The target was a Cof subfamily protein (haloacid dehalogenase superfamily hydrolase, TIGR01484 family) from Selenomonadaceae.

Target sequence: MLFKIVFSDIDGTLLNSQHELLPSTLKAIHRLREKNILFVPISARMPKAIVPILKELAVKAPIISYNGALILSAENEQLFSQKPAEQNCLSILKDIRTQWPQIVINYYCADDWYVEDLSDRLVKEEAAITGVTPLEASFQVLLNSGKLPHKLLCMCPPAICQQMEDVLTPCYPDFNIIRSSPTLLEIIDKSVSKAHAVKKFMELYNIPASQAIAFGDNYNDLDMLSTVGMGIAMGNAPLKVKTAAAQITSSNDADGIYNALRAIKLL

Starting nanobody (VHH), numbered sequentially along the chain: QVQLQESGGGLVQAGGSLRLSCAASGSSIEDAIAGWYRQAPGKQREFVAISSSLGNYYAGSVKGRFTISRDNAKNTVYLQMNSLEPEDTAVYYCNVLADDGDYWGQGTQVTVSA

All structures were computer models, and effects on binding were predicted from them rather than measured.

The first candidate carried I33F in CDR1 of the binder, where the isoleucine lay against K27, H30, R31 and E34 on a target helix. The calculation strongly disfavored the substitution. No reliable binding mode was obtained, possibly because the space between these four side chains could hold an aliphatic group but not a rigid aromatic ring. The starting design remained the parent sequence, the best so far, on which the next candidate was built and against which it was judged.

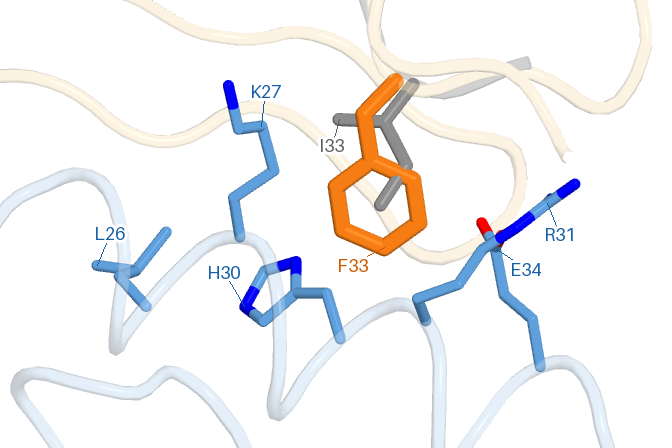
Binder substitution I33F is overlaid on the parent pose near target L26, K27, H30, R31 and E34, with the old side chain in gray, the new one in orange and target residues in blue. Only one of the repeated predictions is pictured each time, with dashes for its possible hydrogen bonds; the text follows the consensus of the predictions, so the two can differ.

In CDR2, S52T replaced a binder serine that both contacted target H30 and donated or accepted a hydrogen bond with it. This candidate was heavily disfavored and could not be placed on the target with confidence. Since threonine retains the hydroxyl, its added methyl group may have crowded the histidine or turned the hydroxyl away from it.

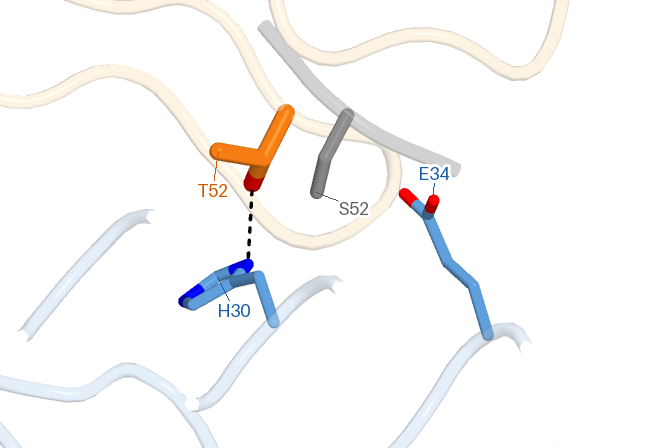
Binder substitution S52T is shown with target H30 and E34.

The next candidate, I33Y, returned to the binder isoleucine seated among target K27, H30, R31 and E34. It was disfavored by a wide margin. The modelled complex was again uncertain. A hydroxyl that might have reached the polar neighbors evidently did not compensate for the ring, which suggested that bulk was the difficulty for both aromatic residues.

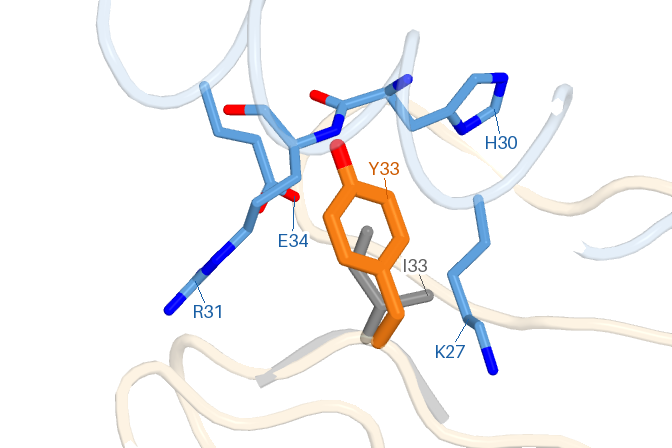
Binder substitution I33Y is superimposed on the parent pose beside target K27, H30, R31 and E34.

Two CDR2 substitutions, I50L and L54F, were then combined. Binder I50 had rested on target L26, and binder L54 on target H30 and R33. The calculation disfavored the pair, and neither was kept. L50 now met target K27 instead of L26, while F54 touched target R33 and E34 and left H30. Binder S53 also lost its packing against target E34, and binder D99 its salt bridge to target K35. Either the loss of a hydrophobic partner at position 50 or displacement by the larger ring at position 54 could have been responsible.

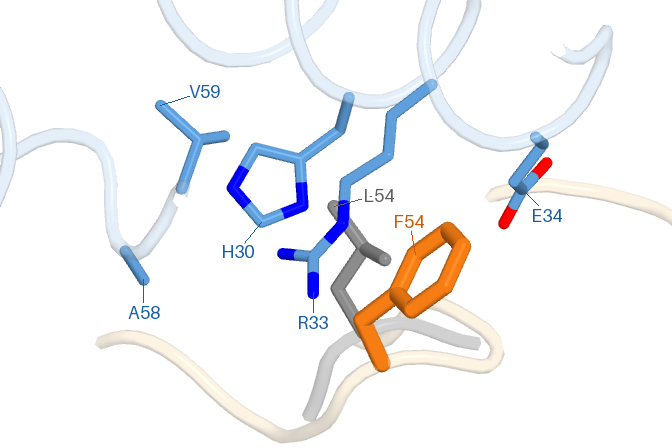
Binder substitution L54F is shown among target H30, R33, E34, A58 and V59.

Another candidate joined D31S in CDR1 with A98N in CDR3. Binder D31 had formed a backbone hydrogen bond to target R31, whereas binder A98 only grazed target R31 and R262. This combination was favored by the calculation and became the parent sequence. S31 preserved the backbone bond, which needs no particular side chain, and N98 made only marginal contact with target R31 and L267. These small differences did not explain the gain, nor could it be assigned to one substitution.

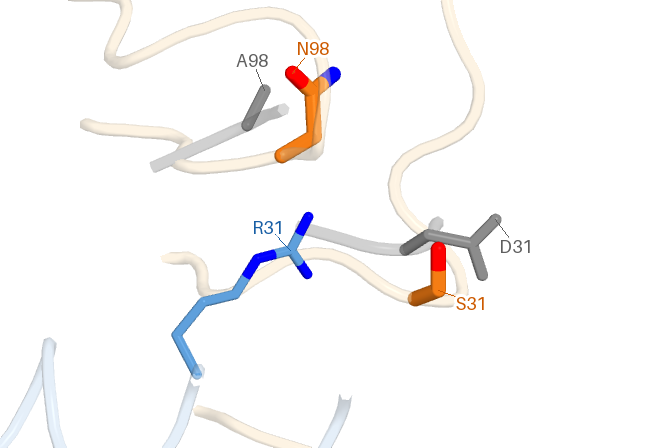
Binder substitutions D31S and A98N are shown with target R31.

On this background, I33V was paired with the CDR2 substitution Y57S. Binder I33 still contacted target K27, H30, R31 and E34. Binder Y57, which had engaged target L26 and E56 in the starting model, only brushed them in the current parent. The calculation favored the candidate, and both substitutions were carried forward. V33 retained target K27, H30 and R31 but gave up E34, which gained a contact with binder S52. S57 lay against target L26 and formed a hydrogen bond to the backbone of target E56. The smaller side chains may have let the loops settle closer to the target, although their contributions were not separated.

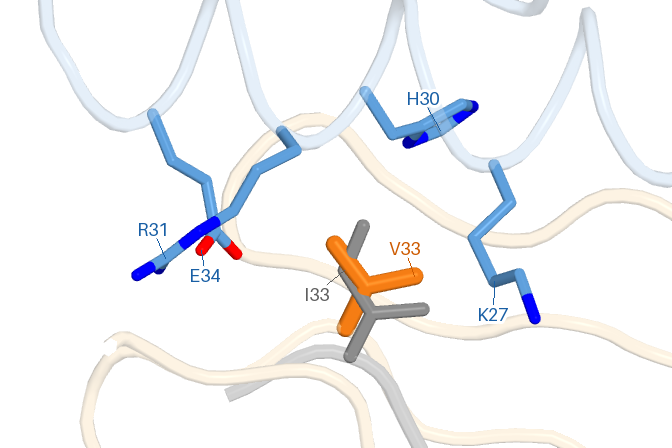
Binder substitution I33V is shown facing target K27, H30, R31 and E34.

V33T exchanged a methyl group for a hydroxyl on the binder valine that touched target K27, H30 and R31. The change was disfavored, so valine stayed. T33 formed a hydrogen bond to target E34 in place of the valine's packing contacts. Binder S52 stopped packing against target H30, although framework Y37 gained a contact with target P23. As the two residues are similar in size, the result suggested that nonpolar contact was worth more here than a hydrogen bond made in competition with water.

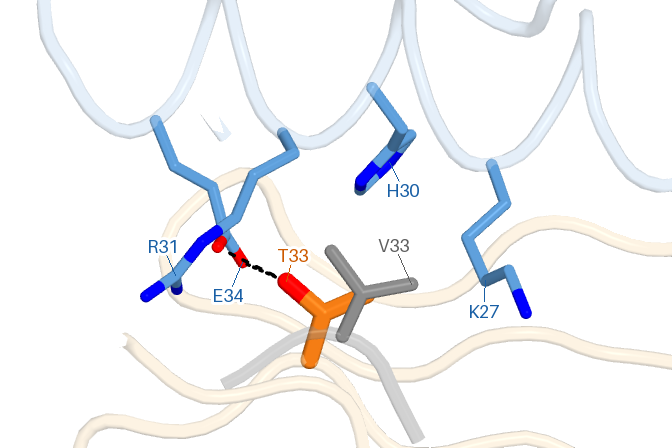
Binder substitution V33T is shown alongside target K27, H30, R31 and E34.

L54V shortened the binder's CDR2 leucine that leaned on target H30 and R33. Favored by the calculation, this candidate became the new parent sequence. V54 touched the same two residues, so the gain, though attributable to this substitution alone, involved no new partner. A compact, less flexible side chain may have provided similar packing with less crowding.

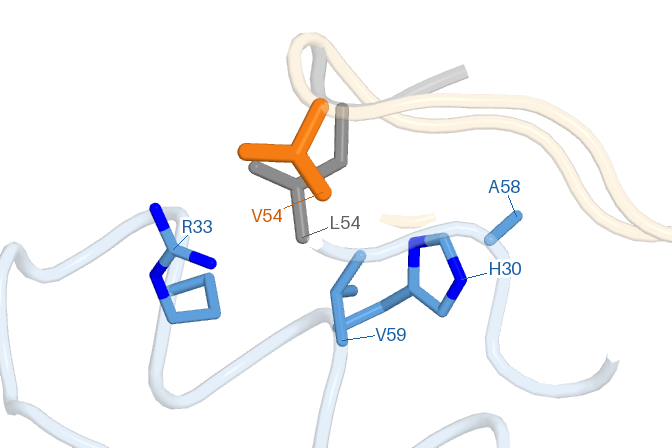
Binder substitution L54V is shown near target H30, R33, A58 and V59.

The flanking binder positions were changed together through S53Y and G55I. S53 had held target E34 by backbone and side-chain hydrogen bonds, and G55 had been in faint contact with target H30 and A58. The calculation weighed heavily against this candidate. It yielded no dependable docked structure. Tyrosine probably could not reproduce the short hydrogen bond of serine, and replacing glycine may have strained or crowded the loop, but either change alone might have sufficed.

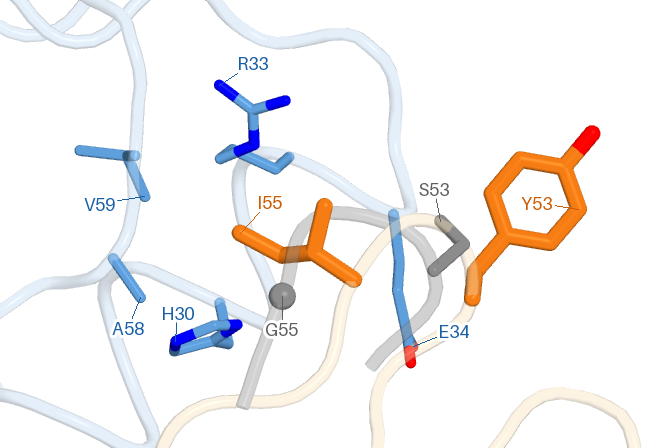
Binder substitutions S53Y and G55I are shown with target H30, R33, E34, A58 and V59.

A further candidate contained N56T in CDR2 and D100E in CDR3. Binder N56 scarcely reached target A58, and binder D100 had no persistent partner on the target. The pair was neither clearly favored nor disfavored, and the parent sequence was retained. T56 remained at the fringe of target A58 and E100 found no stable contact, consistent with peripheral positions that tolerated modest polar exchanges.

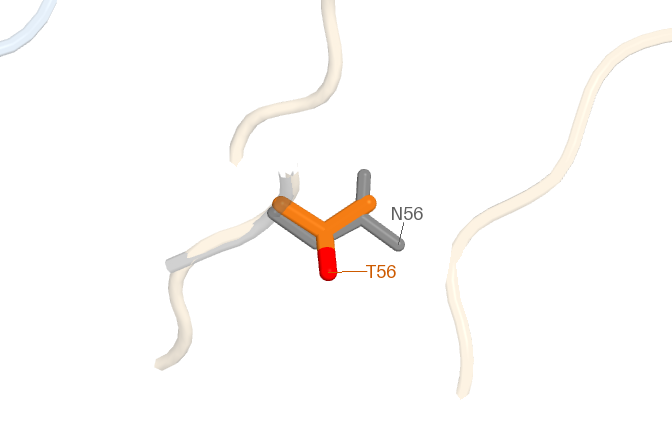
Binder substitution N56T is shown with no target residue near enough to be drawn.

The reversion V54L was tested together with L97E in CDR3. Binder V54 had contacted target H30 and R33, while binder L97 lay along target K27 and R31. The calculation strongly disfavored the combination. Nevertheless, L54 kept the same partners, and E97 retained its packing while adding salt bridges to target K27 and R262 and a hydrogen-bonded contact with target Y258. Binder N98 gained a backbone hydrogen bond to target R31, and binder D99 a salt bridge to target K35. However, the hydrogen bonds from binder S31 to target R31 and from binder D102 to target Y258 disappeared. Leucine at position 54 had already fared worse than valine and probably contributed. The cost of stripping water from a glutamate may also have outweighed its new ion pairs.

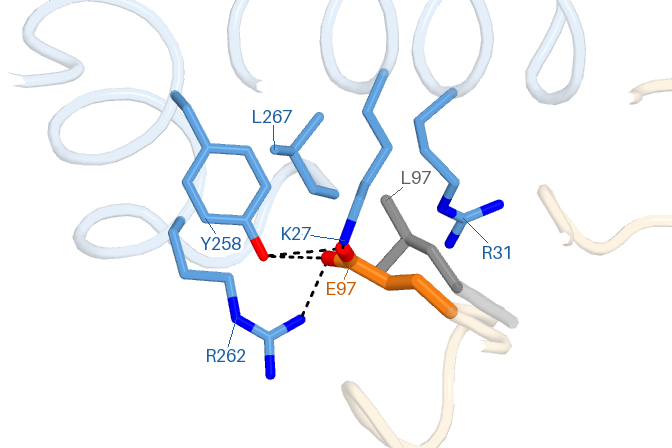
Binder substitution L97E is shown among target K27, R31, Y258, R262 and L267.

V54I was next combined with the reversion N98A. In the parent sequence, binder V54 sat against target H30 and R33, and binder N98 lightly touched target R31 and L267. This candidate was sharply disfavored. I54 kept both partners and also reached target V59, while A98 made weak contacts with target R31, R262 and L267. The contacts offered no clear explanation for so large a decline. Extra bulk at position 54 would fit the preference for valine over leucine, but removal of the asparagine could also have mattered.

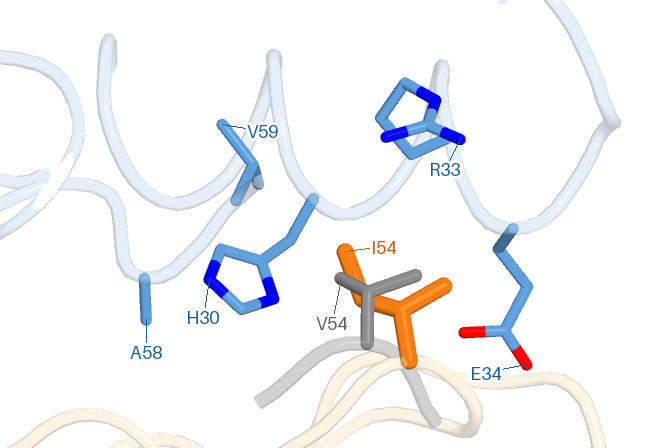
Binder substitution V54I is shown beside target H30, R33, E34, A58 and V59.

V33H placed an imidazole at the binder's CDR1 position that, in this parent, contacted target H30 and R31. The calculation disfavored it by a large margin. As with phenylalanine and tyrosine, no trustworthy pose emerged. Histidine combines a ring with polarity, both of which appeared poorly suited to this site.

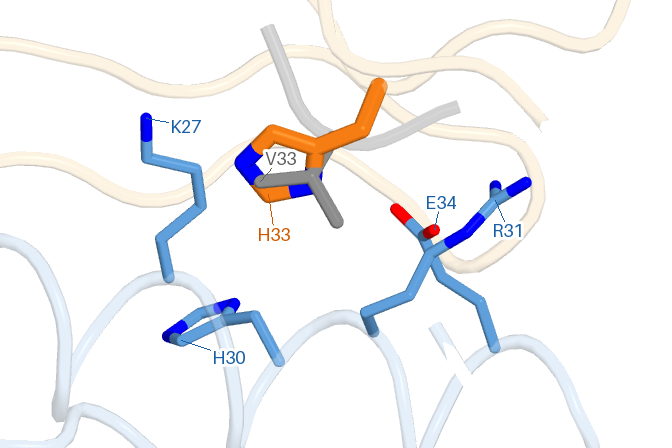
Binder substitution V33H is shown with target K27, H30, R31 and E34.

N56L and L97N were introduced together, altering the binder asparagine that skimmed target A58 and the binder leucine that covered target K27 and R31. The pair was strongly disfavored, leaving the parent sequence unchanged. The binder's placement was too uncertain for new contacts to be assigned. Loss of nonpolar contact at position 97 would agree with the result for the candidate containing L97E, but neither substitution was examined alone, and an effect of N56L could not be excluded.

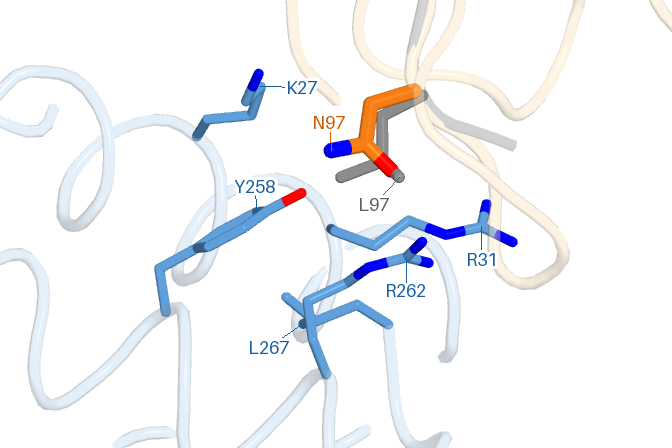
Binder substitution L97N is overlaid on the parent pose near target K27, R31, Y258, R262 and L267.

The best design overall carried D31S, I33V, L54V, Y57S and A98N. It was strongly favored over the starting nanobody by the calculation, and its interface was predicted with confidence.

Final sequence: QVQLQESGGGLVQAGGSLRLSCAASGSSIESAVAGWYRQAPGKQREFVAISSSVGNSYAGSVKGRFTISRDNAKNTVYLQMNSLEPEDTAVYYCNVLNDDGDYWGQGTQVTVSA

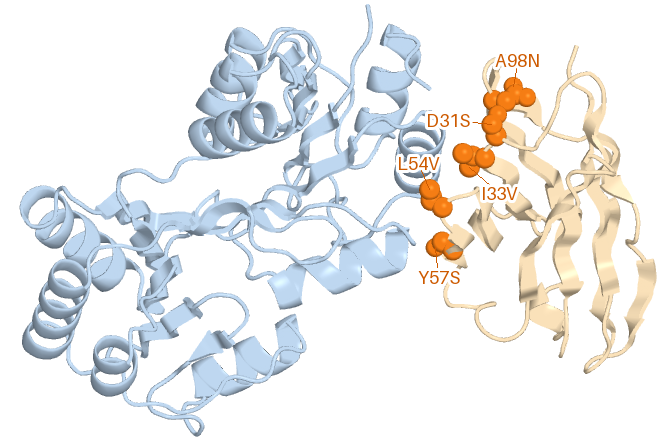
The whole final complex is shown with the target in pale blue, the binder in pale orange and the side chains that differ from the start as orange spheres.

Taken together, the predictions favored a binder that fitted compact side chains against the target helix bearing L26, K27, H30, R31, R33 and E34. Binder positions 33 and 54 were best served by small nonpolar residues, with valine at both, although only at position 54 was its advantage over a larger residue isolated. Serine suited binder positions 52, 53 and 57, which formed hydrogen bonds to target H30, E34 and the E56 backbone, respectively. Binder F47 and I50 covered target L26, with F47 also reaching P23, and leucine at binder position 97 supplied nonpolar contact with target K27 and R31. Around this core, the favored model linked the binder's S31 backbone and D99 carboxylate to target R31, binder N95 and D102 to target K27, and D102 also to target Y258.

The predictions argued against rings or polar groups at binder position 33, branching at position 52 and residues larger than valine at position 54. On the weaker evidence of paired substitutions, they also disfavored bulk at positions 53 and 55 and polar or charged residues at position 97. Better predicted binding came with a close, uncrowded fit, and added hydrogen bonds or salt bridges did not guarantee it.